# Mutations in a nanobody designed against glutaredoxin

Target, glutaredoxin: MPKVILLYASWCHNCPKAEKIWRDLKEEHEFEYEEVDVESEEGQKIAQEYSVMAVPTTVIDGEVAFIGIPSKDEALESIK

Starting nanobody: EVQLVESGGGLVQPGGSLRLSCAASGFTFDDYWMSWVRQAPGKGLEWIGRIRPDGVTKYNPSLQSLVTISRDNSKNTLYLQMNSLRAEDTATYYCARIFFDTHRADYWGQGTTVTVSS

The predicted pose of the binder on its target:
């Protein structure tokens, strides 16, 4: 089961769009899903570990999968 | 491709003011923290400050009274306003796209040179 982490921030204009894509997929598919504020202690550790420079950014199973807003089709493919 | 192009440098008299621009392309500017750094002749890089997409800034304490960083996300442009310029502000000024730890950058421009001389 893939683990999807969406890094976001309160100042991030594009983050609500990415959140909607992933939340909609979560309602129809099985995967672990977590939204993490990039400025939180946990978010800072993740951003440092994977060299994240932008939000929204999606990390799946410990690798950066998407920088920016993913397409719904690409996001769906990434969890199969 | 990511491009950062600085402009607005030149010769200015001590006490003068200058506004530098950085035109960004090839990435979603609104999603990134940006910074300005400078390098005086024969010296290392000196961090000036950084700005978040929402406009919130943090500055090098030694420079904060002299500089203002701003950005216009609709124009993909980063700005540096400098006032009360001194001879020691002579440097090449670079804009940079940075990580959220403010210590690392993955892209810099080629720089714009500011010379402060009477």
């Amino acid at each position: 089961m893939p683990k999807v982490i969406l890094l976001y921030a309160s100042w991030c204009h594009n983050c609500p769009k990415a959140e909607k894509i992933w939340r909609d997929l979560k309602e129809e598919h099985e995967f672990e899903y977590e939204e993490v504020d990039v400025e939180s202690e946990e978010g800072q550790k993740i951003a440092q570990e994977y060299s994240v420079m932008a939000v929204p950014t999606t990390v799946i199973d410990g690798e950066v999968a998407f920088i920016g807003i993913p397409s719904k089709d690409e996001a769906l493919e990434s969890i199969k | 491709e990511v491009q950062l192009v600085e402009s607005g440098g030149g010769l200015v008299q001590p006490g003068g003011s200058l506004r530098l621009s950085c035109a960004a392309s090839g990435f979603t500017f609104d999603d990134y923290w940006m910074s300005w750094v400078r390098q005086a002749p024969g010296k290392g890089l000196e961090w000036i400050g950084r700005i978040r997409p929402d406009g919130v800034t943090k500055y090098n304490p030694s420079l904060q009274s002299l500089v203002t960083i701003s950005r216009d996300n609709s124009k993909n442009t980063l700005y540096l306003q400098m006032n009360s310029l001194r001879a020691e502000d002579t440097a090449t000024y670079y804009c940079a796209r940075i990580f959220f730890d403010t210590h690392r950058a993955d892209y810099w421009g080629q720089g714009t040179t500011v010379t402060v001389s009477s």

Nothing was measured in the lab: every structure and every effect described here is a computed prediction.

## F100Y

This mutation adds a hydroxyl to Phe100 in the binder's CDR3. The starting design, our first parent, has no reliable placement on the target, so its contacts are unknown. Under F100Y, the interface is predicted to become weaker. The variant cannot be placed either, leaving no structural explanation, and Phe100 stays.

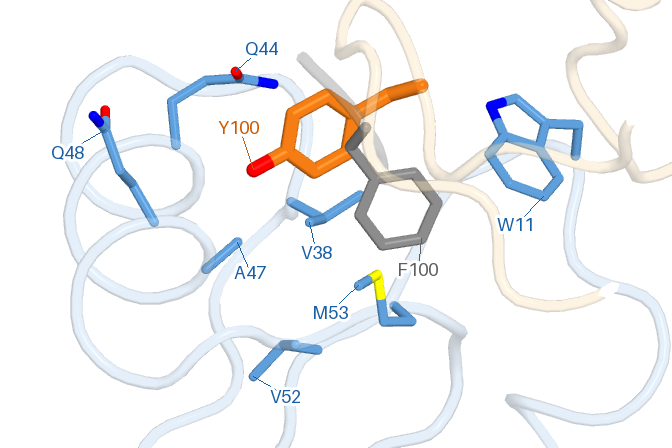
F100Y, with the old side chain in gray, the new one in orange and target residues including Trp11, Val38, Val52 and Met53 in blue. In every panel, a dashed line is a polar contact in that particular model; the discussion ignores those that don't recur across predictions.

## D54N

In CDR2, Asp54, whose partners are likewise unknown, trades its charge for an amide of similar shape. The predicted verdict is destabilizing for binding. The binding mode remains uncertain, so the cause is unclear, and we keep the aspartate.

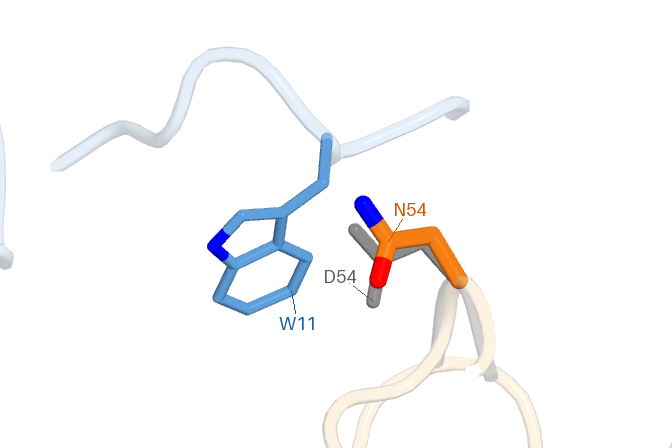
D54N, shown with target Trp11.

## Y32F

Tyr32 in CDR1, also without assignable contacts, loses its hydroxyl. The modelled interaction loses strength against the parent. With neither complex well defined, we cannot say what the hydroxyl contributes, and the tyrosine remains.

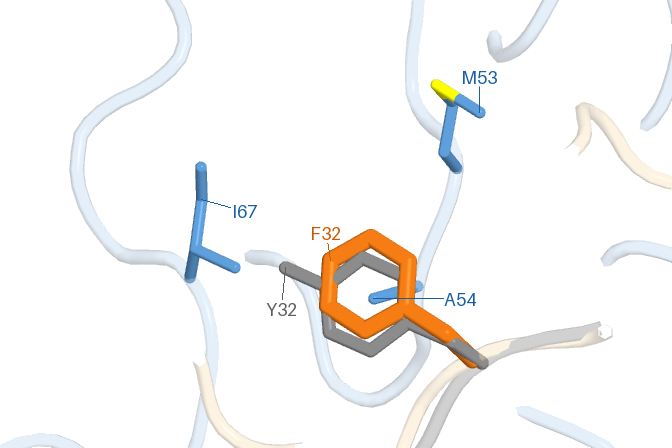
Y32F, shown with target Met53, Ala54 and Ile67.

## D31Y

A large, neutral aromatic replaces Asp31 of CDR1, which has no known partner. Under D31Y, the predicted interface becomes stronger, and this variant is the new parent.

The nanobody now settles into a defined position, with its Tyr31 against target Asn14 and Gly68. Glycine leaves the backbone accessible, and a ring can plausibly cover such a surface more favorably than a carboxylate, which is costly to take out of water.

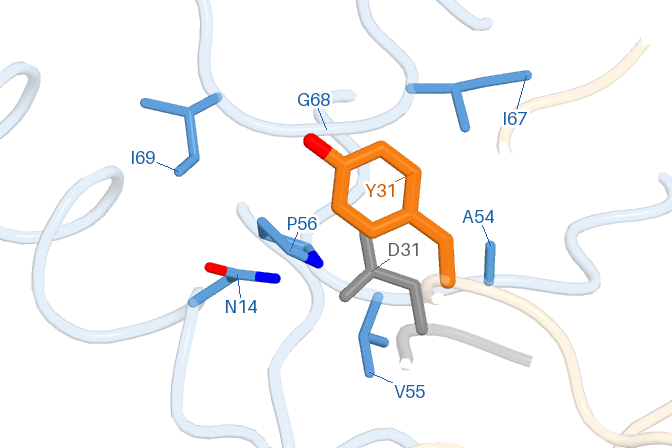
D31Y, shown with target residues including Asn14, Pro56, Ile67 and Gly68.

## F99H

Phe99 in CDR3 rests on target Ser51 and Met53, and here becomes histidine. The change is computed to destabilize binding, so the parent stands. The variant has no dependable placement, perhaps because the smaller, more polar imidazole is a poorer partner for methionine than a phenyl ring.

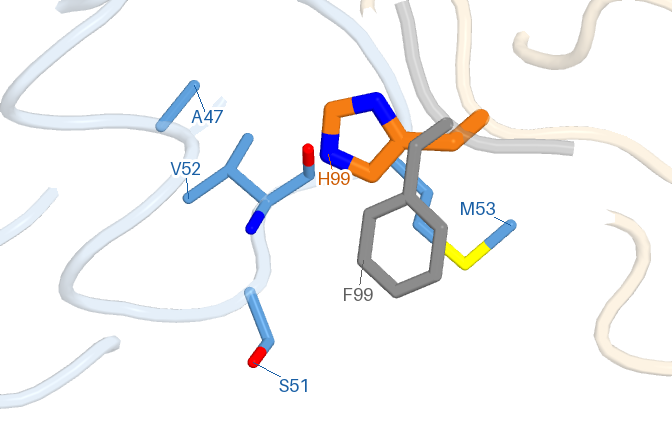
F99H, shown with target Ala47, Ser51, Val52 and Met53.

## W33L and D101P

Trp33 in CDR1, which lies against target Trp11, becomes leucine, while Asp101 in CDR3, which only grazes target Gln48, becomes proline. The predicted interaction loses strength against the parent, and neither mutation is kept. The complex is no longer well defined. Losing an aromatic contact could be responsible, as could proline's restriction of the loop backbone.

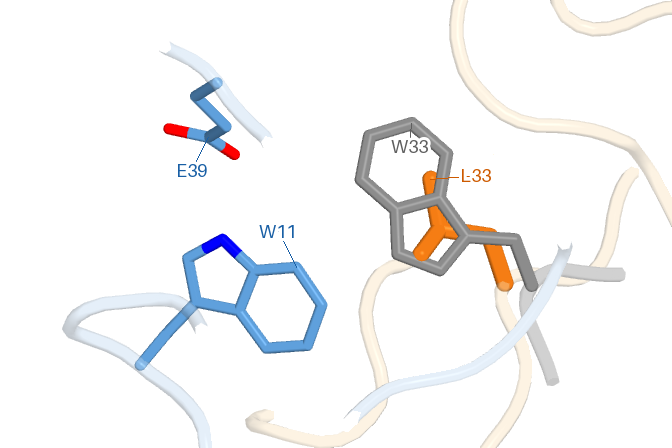
W33L, shown with target Trp11 and Glu39.

## Y31Q

Glutamine replaces the binder's Tyr31, the ring covering target Asn14 and Gly68. Under Y31Q, the interface is expected to weaken, and tyrosine stays. The placement becomes uncertain, as it was with aspartate, suggesting that this position needs nonpolar surface as well as the absence of a charge.

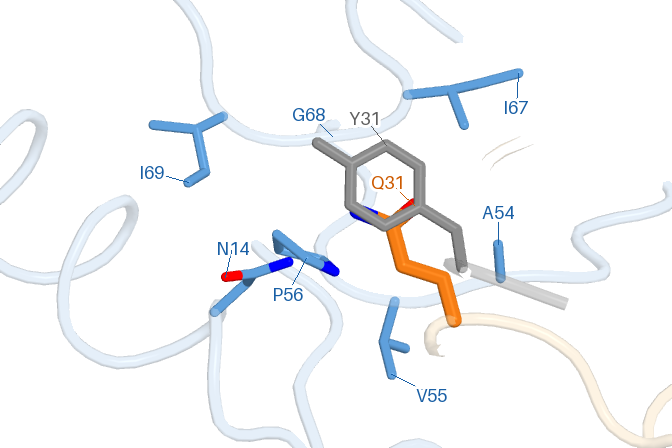
Y31Q, shown with target residues including Asn14 and Gly68.

## R52Y

Arg52 in CDR2, which leans on target Trp11, becomes tyrosine. The predicted verdict is strongly destabilizing, so arginine is retained. No clear binding mode survives. Arginine can lay its charged group over an indole in a cation–π interaction, and a stiffer, neutral tyrosine may be unable to reproduce that fit.

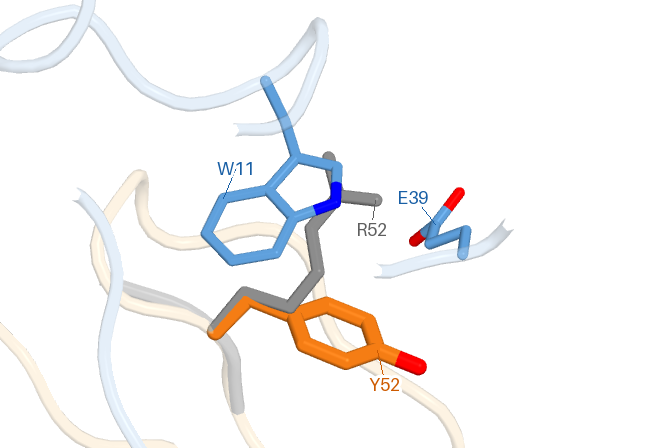
R52Y laid onto the parent's pose, with target Trp11 and Glu39.

## P53L

The neighboring binder residue, Pro53, also contacts target Trp11 and is changed to leucine. The modelled interaction loses a great deal of strength, and the parent is unchanged. The variant cannot be reliably positioned. Proline probably offers both a compact contact surface and a backbone constraint that leucine lacks.

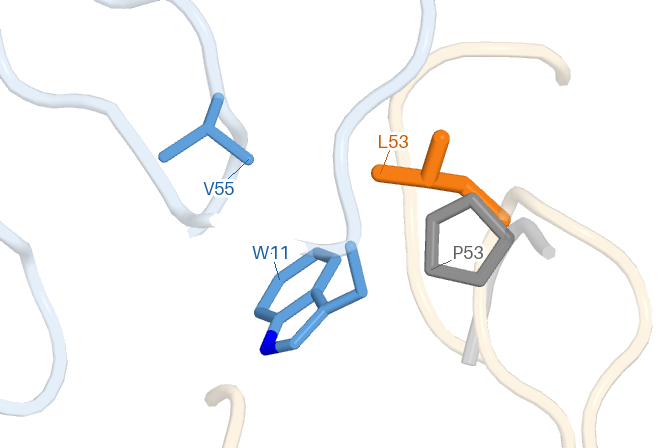
P53L, shown with target Trp11 and Val55.

## R52Q and D106S

Two charged binder residues become neutral: Arg52, against target Trp11, and Asp106 of CDR3, against target Met53. Under this pair, the predicted interface becomes much weaker, and both are set aside. The defined pose disappears. Each mutation alters a different contact patch, so either could account for the loss.

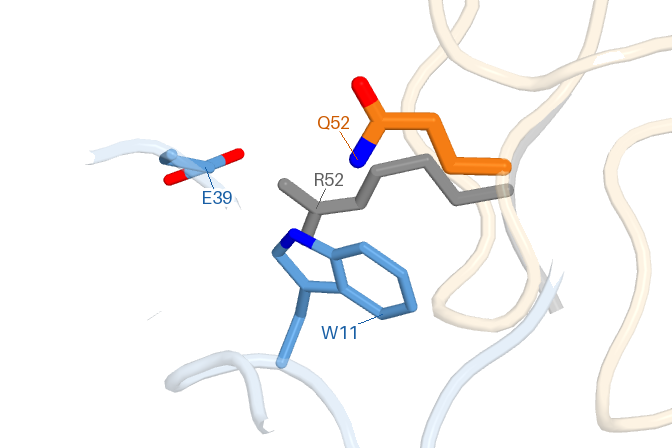
R52Q, shown with target Trp11 and Glu39.

## R52Y and F99V

Tyrosine again replaces the binder's Arg52 beside target Trp11, while valine replaces its Phe99 on target Ser51 and Met53. The combination is computed to be strongly destabilizing and is dropped. It has no trustworthy placement. Since R52Y alone already carries a large penalty, we learn little about the valine.

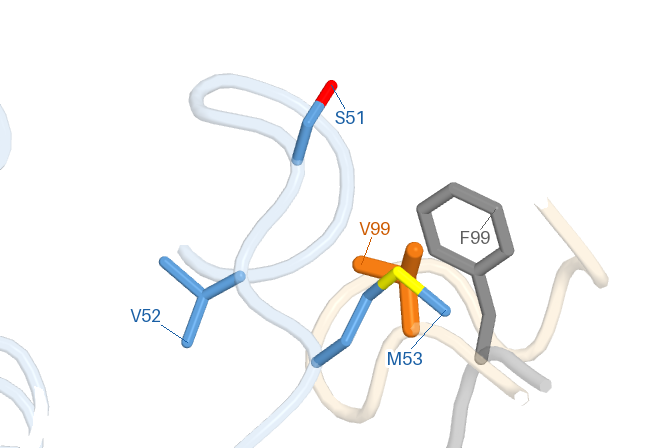
F99V laid onto the parent's pose, with target Ser51, Val52 and Met53.

## R97V

Arg97 in CDR3, which just brushes target Met53, is shortened to valine. The predicted interaction loses strength against the parent, so arginine stays. The binding mode becomes uncertain, which so light a contact hardly explains. The arginine may also help to shape CDR3.

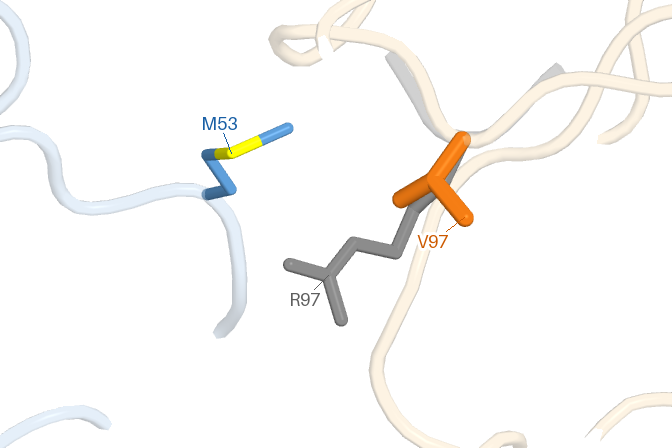
R97V, shown with target Met53.

## Y31L and D106L

Leucine replaces both the binder's Tyr31, on target Asn14 and Gly68, and its Asp106, on target Met53. Under these mutations, the interface is predicted to become much weaker, and the parent stands. The variant has no settled position to inspect, and this comparison cannot apportion the loss between the two sites.

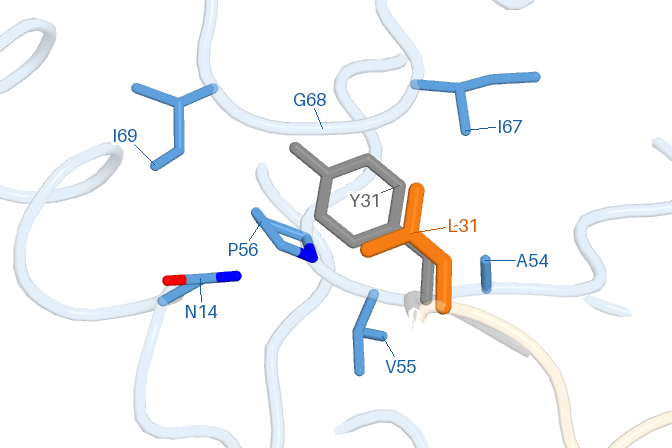
Y31L, shown with target residues including Asn14, Ile67 and Gly68.

## D30E and F99Y

Asp30 in CDR1, which has no consistent target contact, lengthens to glutamate. The binder's Phe99, on target Ser51 and Met53, gains a hydroxyl. The predicted verdict is strongly stabilizing for binding, and both mutations join D31Y in the new parent.

The new Glu30 just reaches target Asn14, and Tyr99 keeps the phenylalanine's partners. Elsewhere in the binder, Arg97 now sits firmly against target Met53, while Phe100 gives up a contact with target Trp11. This suggests that CDR3 reseats around the methionine, though neither mutation can be credited alone.

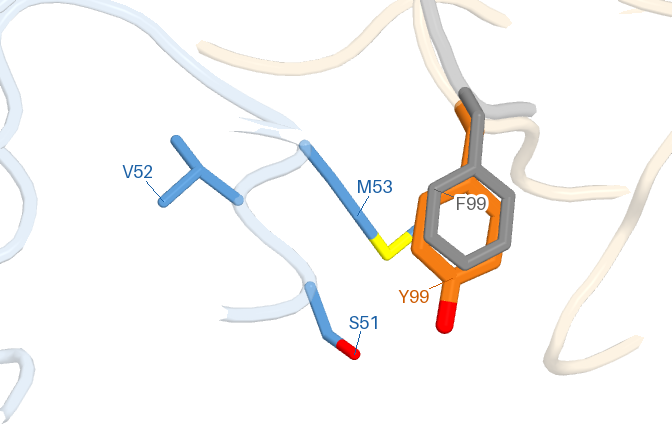
F99Y, shown with target Ser51, Val52 and Met53.

## Y31V and F100H

The binder's Tyr31, now touching target Asn14, Pro56 and Gly68, becomes valine. Its Phe100, nestled among target Val38, Val52, Met53, Ala54 and Val55, becomes histidine. The modelled interaction loses much of the parent's strength, and neither change is kept.

No reliable pose remains. A polar imidazole seems ill suited to so hydrophobic a patch, but the short, branched valine may also contribute.

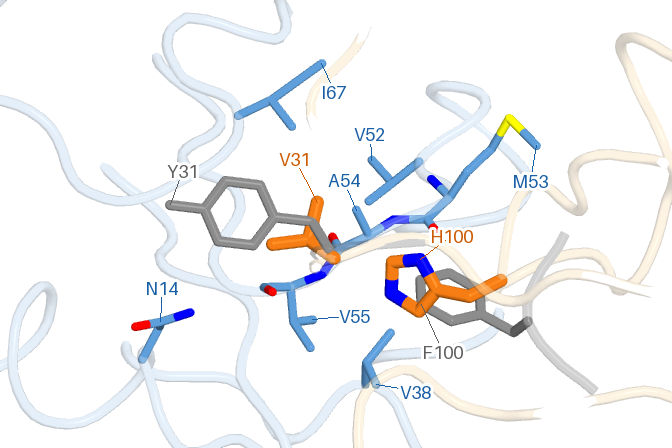
Y31V and F100H laid onto the parent's pose, with target residues including Asn14, Val38, Met53, Val55 and Ile67.

## R52K and D106G

Lysine replaces the binder's Arg52 against target Trp11, and glycine replaces its Asp106 against target Met53. Under this pair, the computed interface becomes much weaker, so the parent is retained.

The placement is again uncertain. Lysine preserves the charge but lacks arginine's flat guanidinium, while glycine removes a side chain and loosens the backbone. Either could matter.

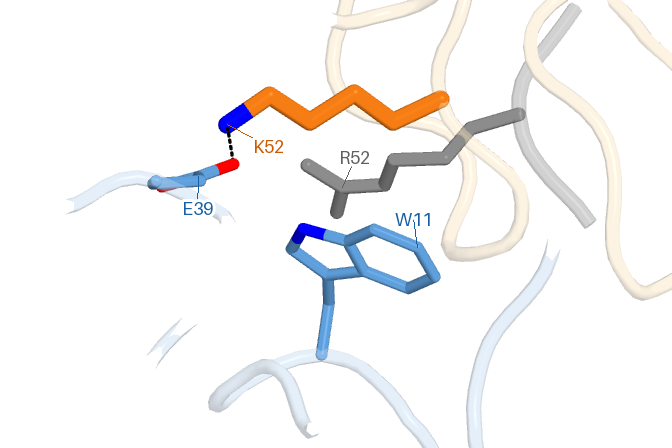
R52K, shown with target Trp11 and Glu39.

## Y31L

Leucine now replaces the binder's Tyr31 on its own, removing the ring from target Asn14, Pro56 and Gly68. The change is predicted to stabilize binding, and this variant becomes the parent.

Leu31 lies against target Ile67 instead, an aliphatic pairing that apparently suits the site better. Nonpolar bulk, more than aromaticity, may therefore be what tyrosine offered over aspartate and glutamine. The result also casts suspicion on D106L in the earlier double mutant, although that had a different parent.

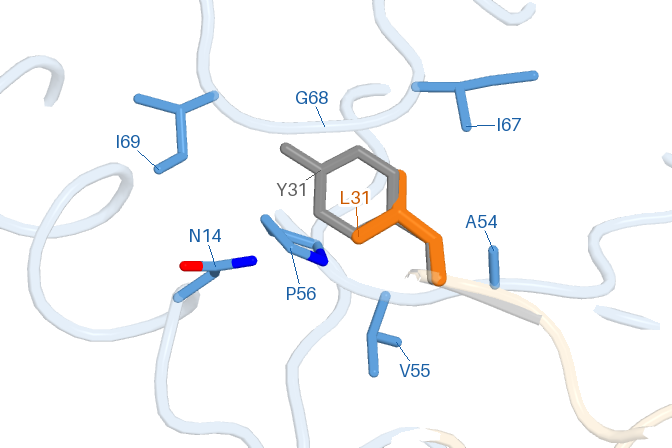
Y31L, shown with target residues including Asn14, Pro56, Ile67 and Gly68.

## W33F

The binder's Trp33, against target Trp11, shrinks to phenylalanine. The predicted interaction keeps about the strength of the parent, which stays in place. Phe33 still meets target Trp11, so a smaller aromatic seems sufficient for this contact.

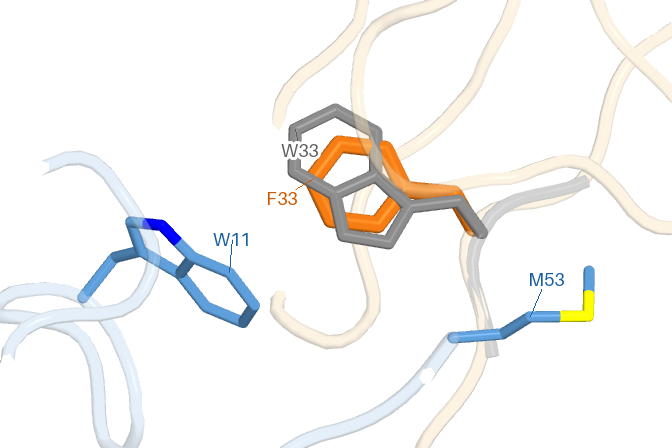
W33F, shown with target Trp11 and Met53.

## What glutaredoxin wants from a binder

The best design carries D30E, D31L and F99Y relative to the start. It has a confidently modelled interface and far better predicted binding.

Final nanobody: EVQLVESGGGLVQPGGSLRLSCAASGFTFELYWMSWVRQAPGKGLEWIGRIRPDGVTKYNPSLQSLVTISRDNSKNTLYLQMNSLRAEDTATYYCARIYFDTHRADYWGQGTTVTVSS

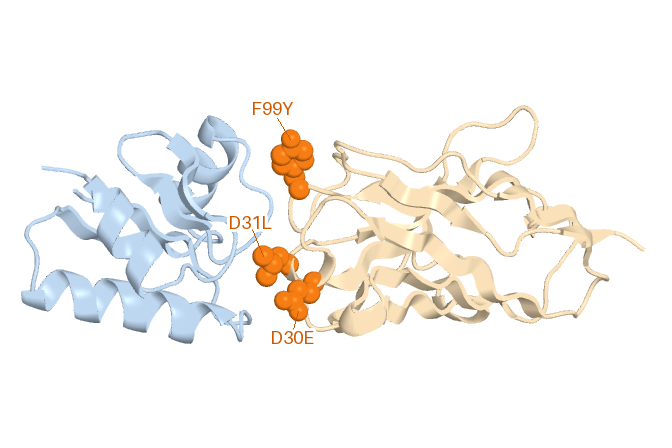
The final complex, with the target in pale blue, the binder in pale orange and side chains that differ from the start as orange spheres.

The predictions favor a binder that covers the target's loop around Met53 with aromatic rings. The binder's Phe100 meets the hydrophobic surface of target Val38 and Val52 through Val55, its Tyr99 covers target Ser51 and Met53, and its Tyr32 covers target Met53 and Ala54. Binder Arg97 and Asp106 complete the methionine's surroundings.

Against target Trp11, they favor Arg52 and Pro53 in CDR2, with tryptophan or phenylalanine at binder position 33. At binder position 31 they favor a sizeable hydrophobic side chain, preferably leucine against target Ile67. The binder's Glu30 and Tyr99 are supported only as a pair.

The binder substitutions with the largest individual predicted costs are R52Y and P53L. Aspartate or glutamine at 31, valine at 97 and histidine at 99 are also disfavored, as are F100Y, D54N and Y32F in the starting design. Every variant replacing Asp106 is predicted to bind far more weakly, so it is prudent to keep it, although each of those also carries a second mutation.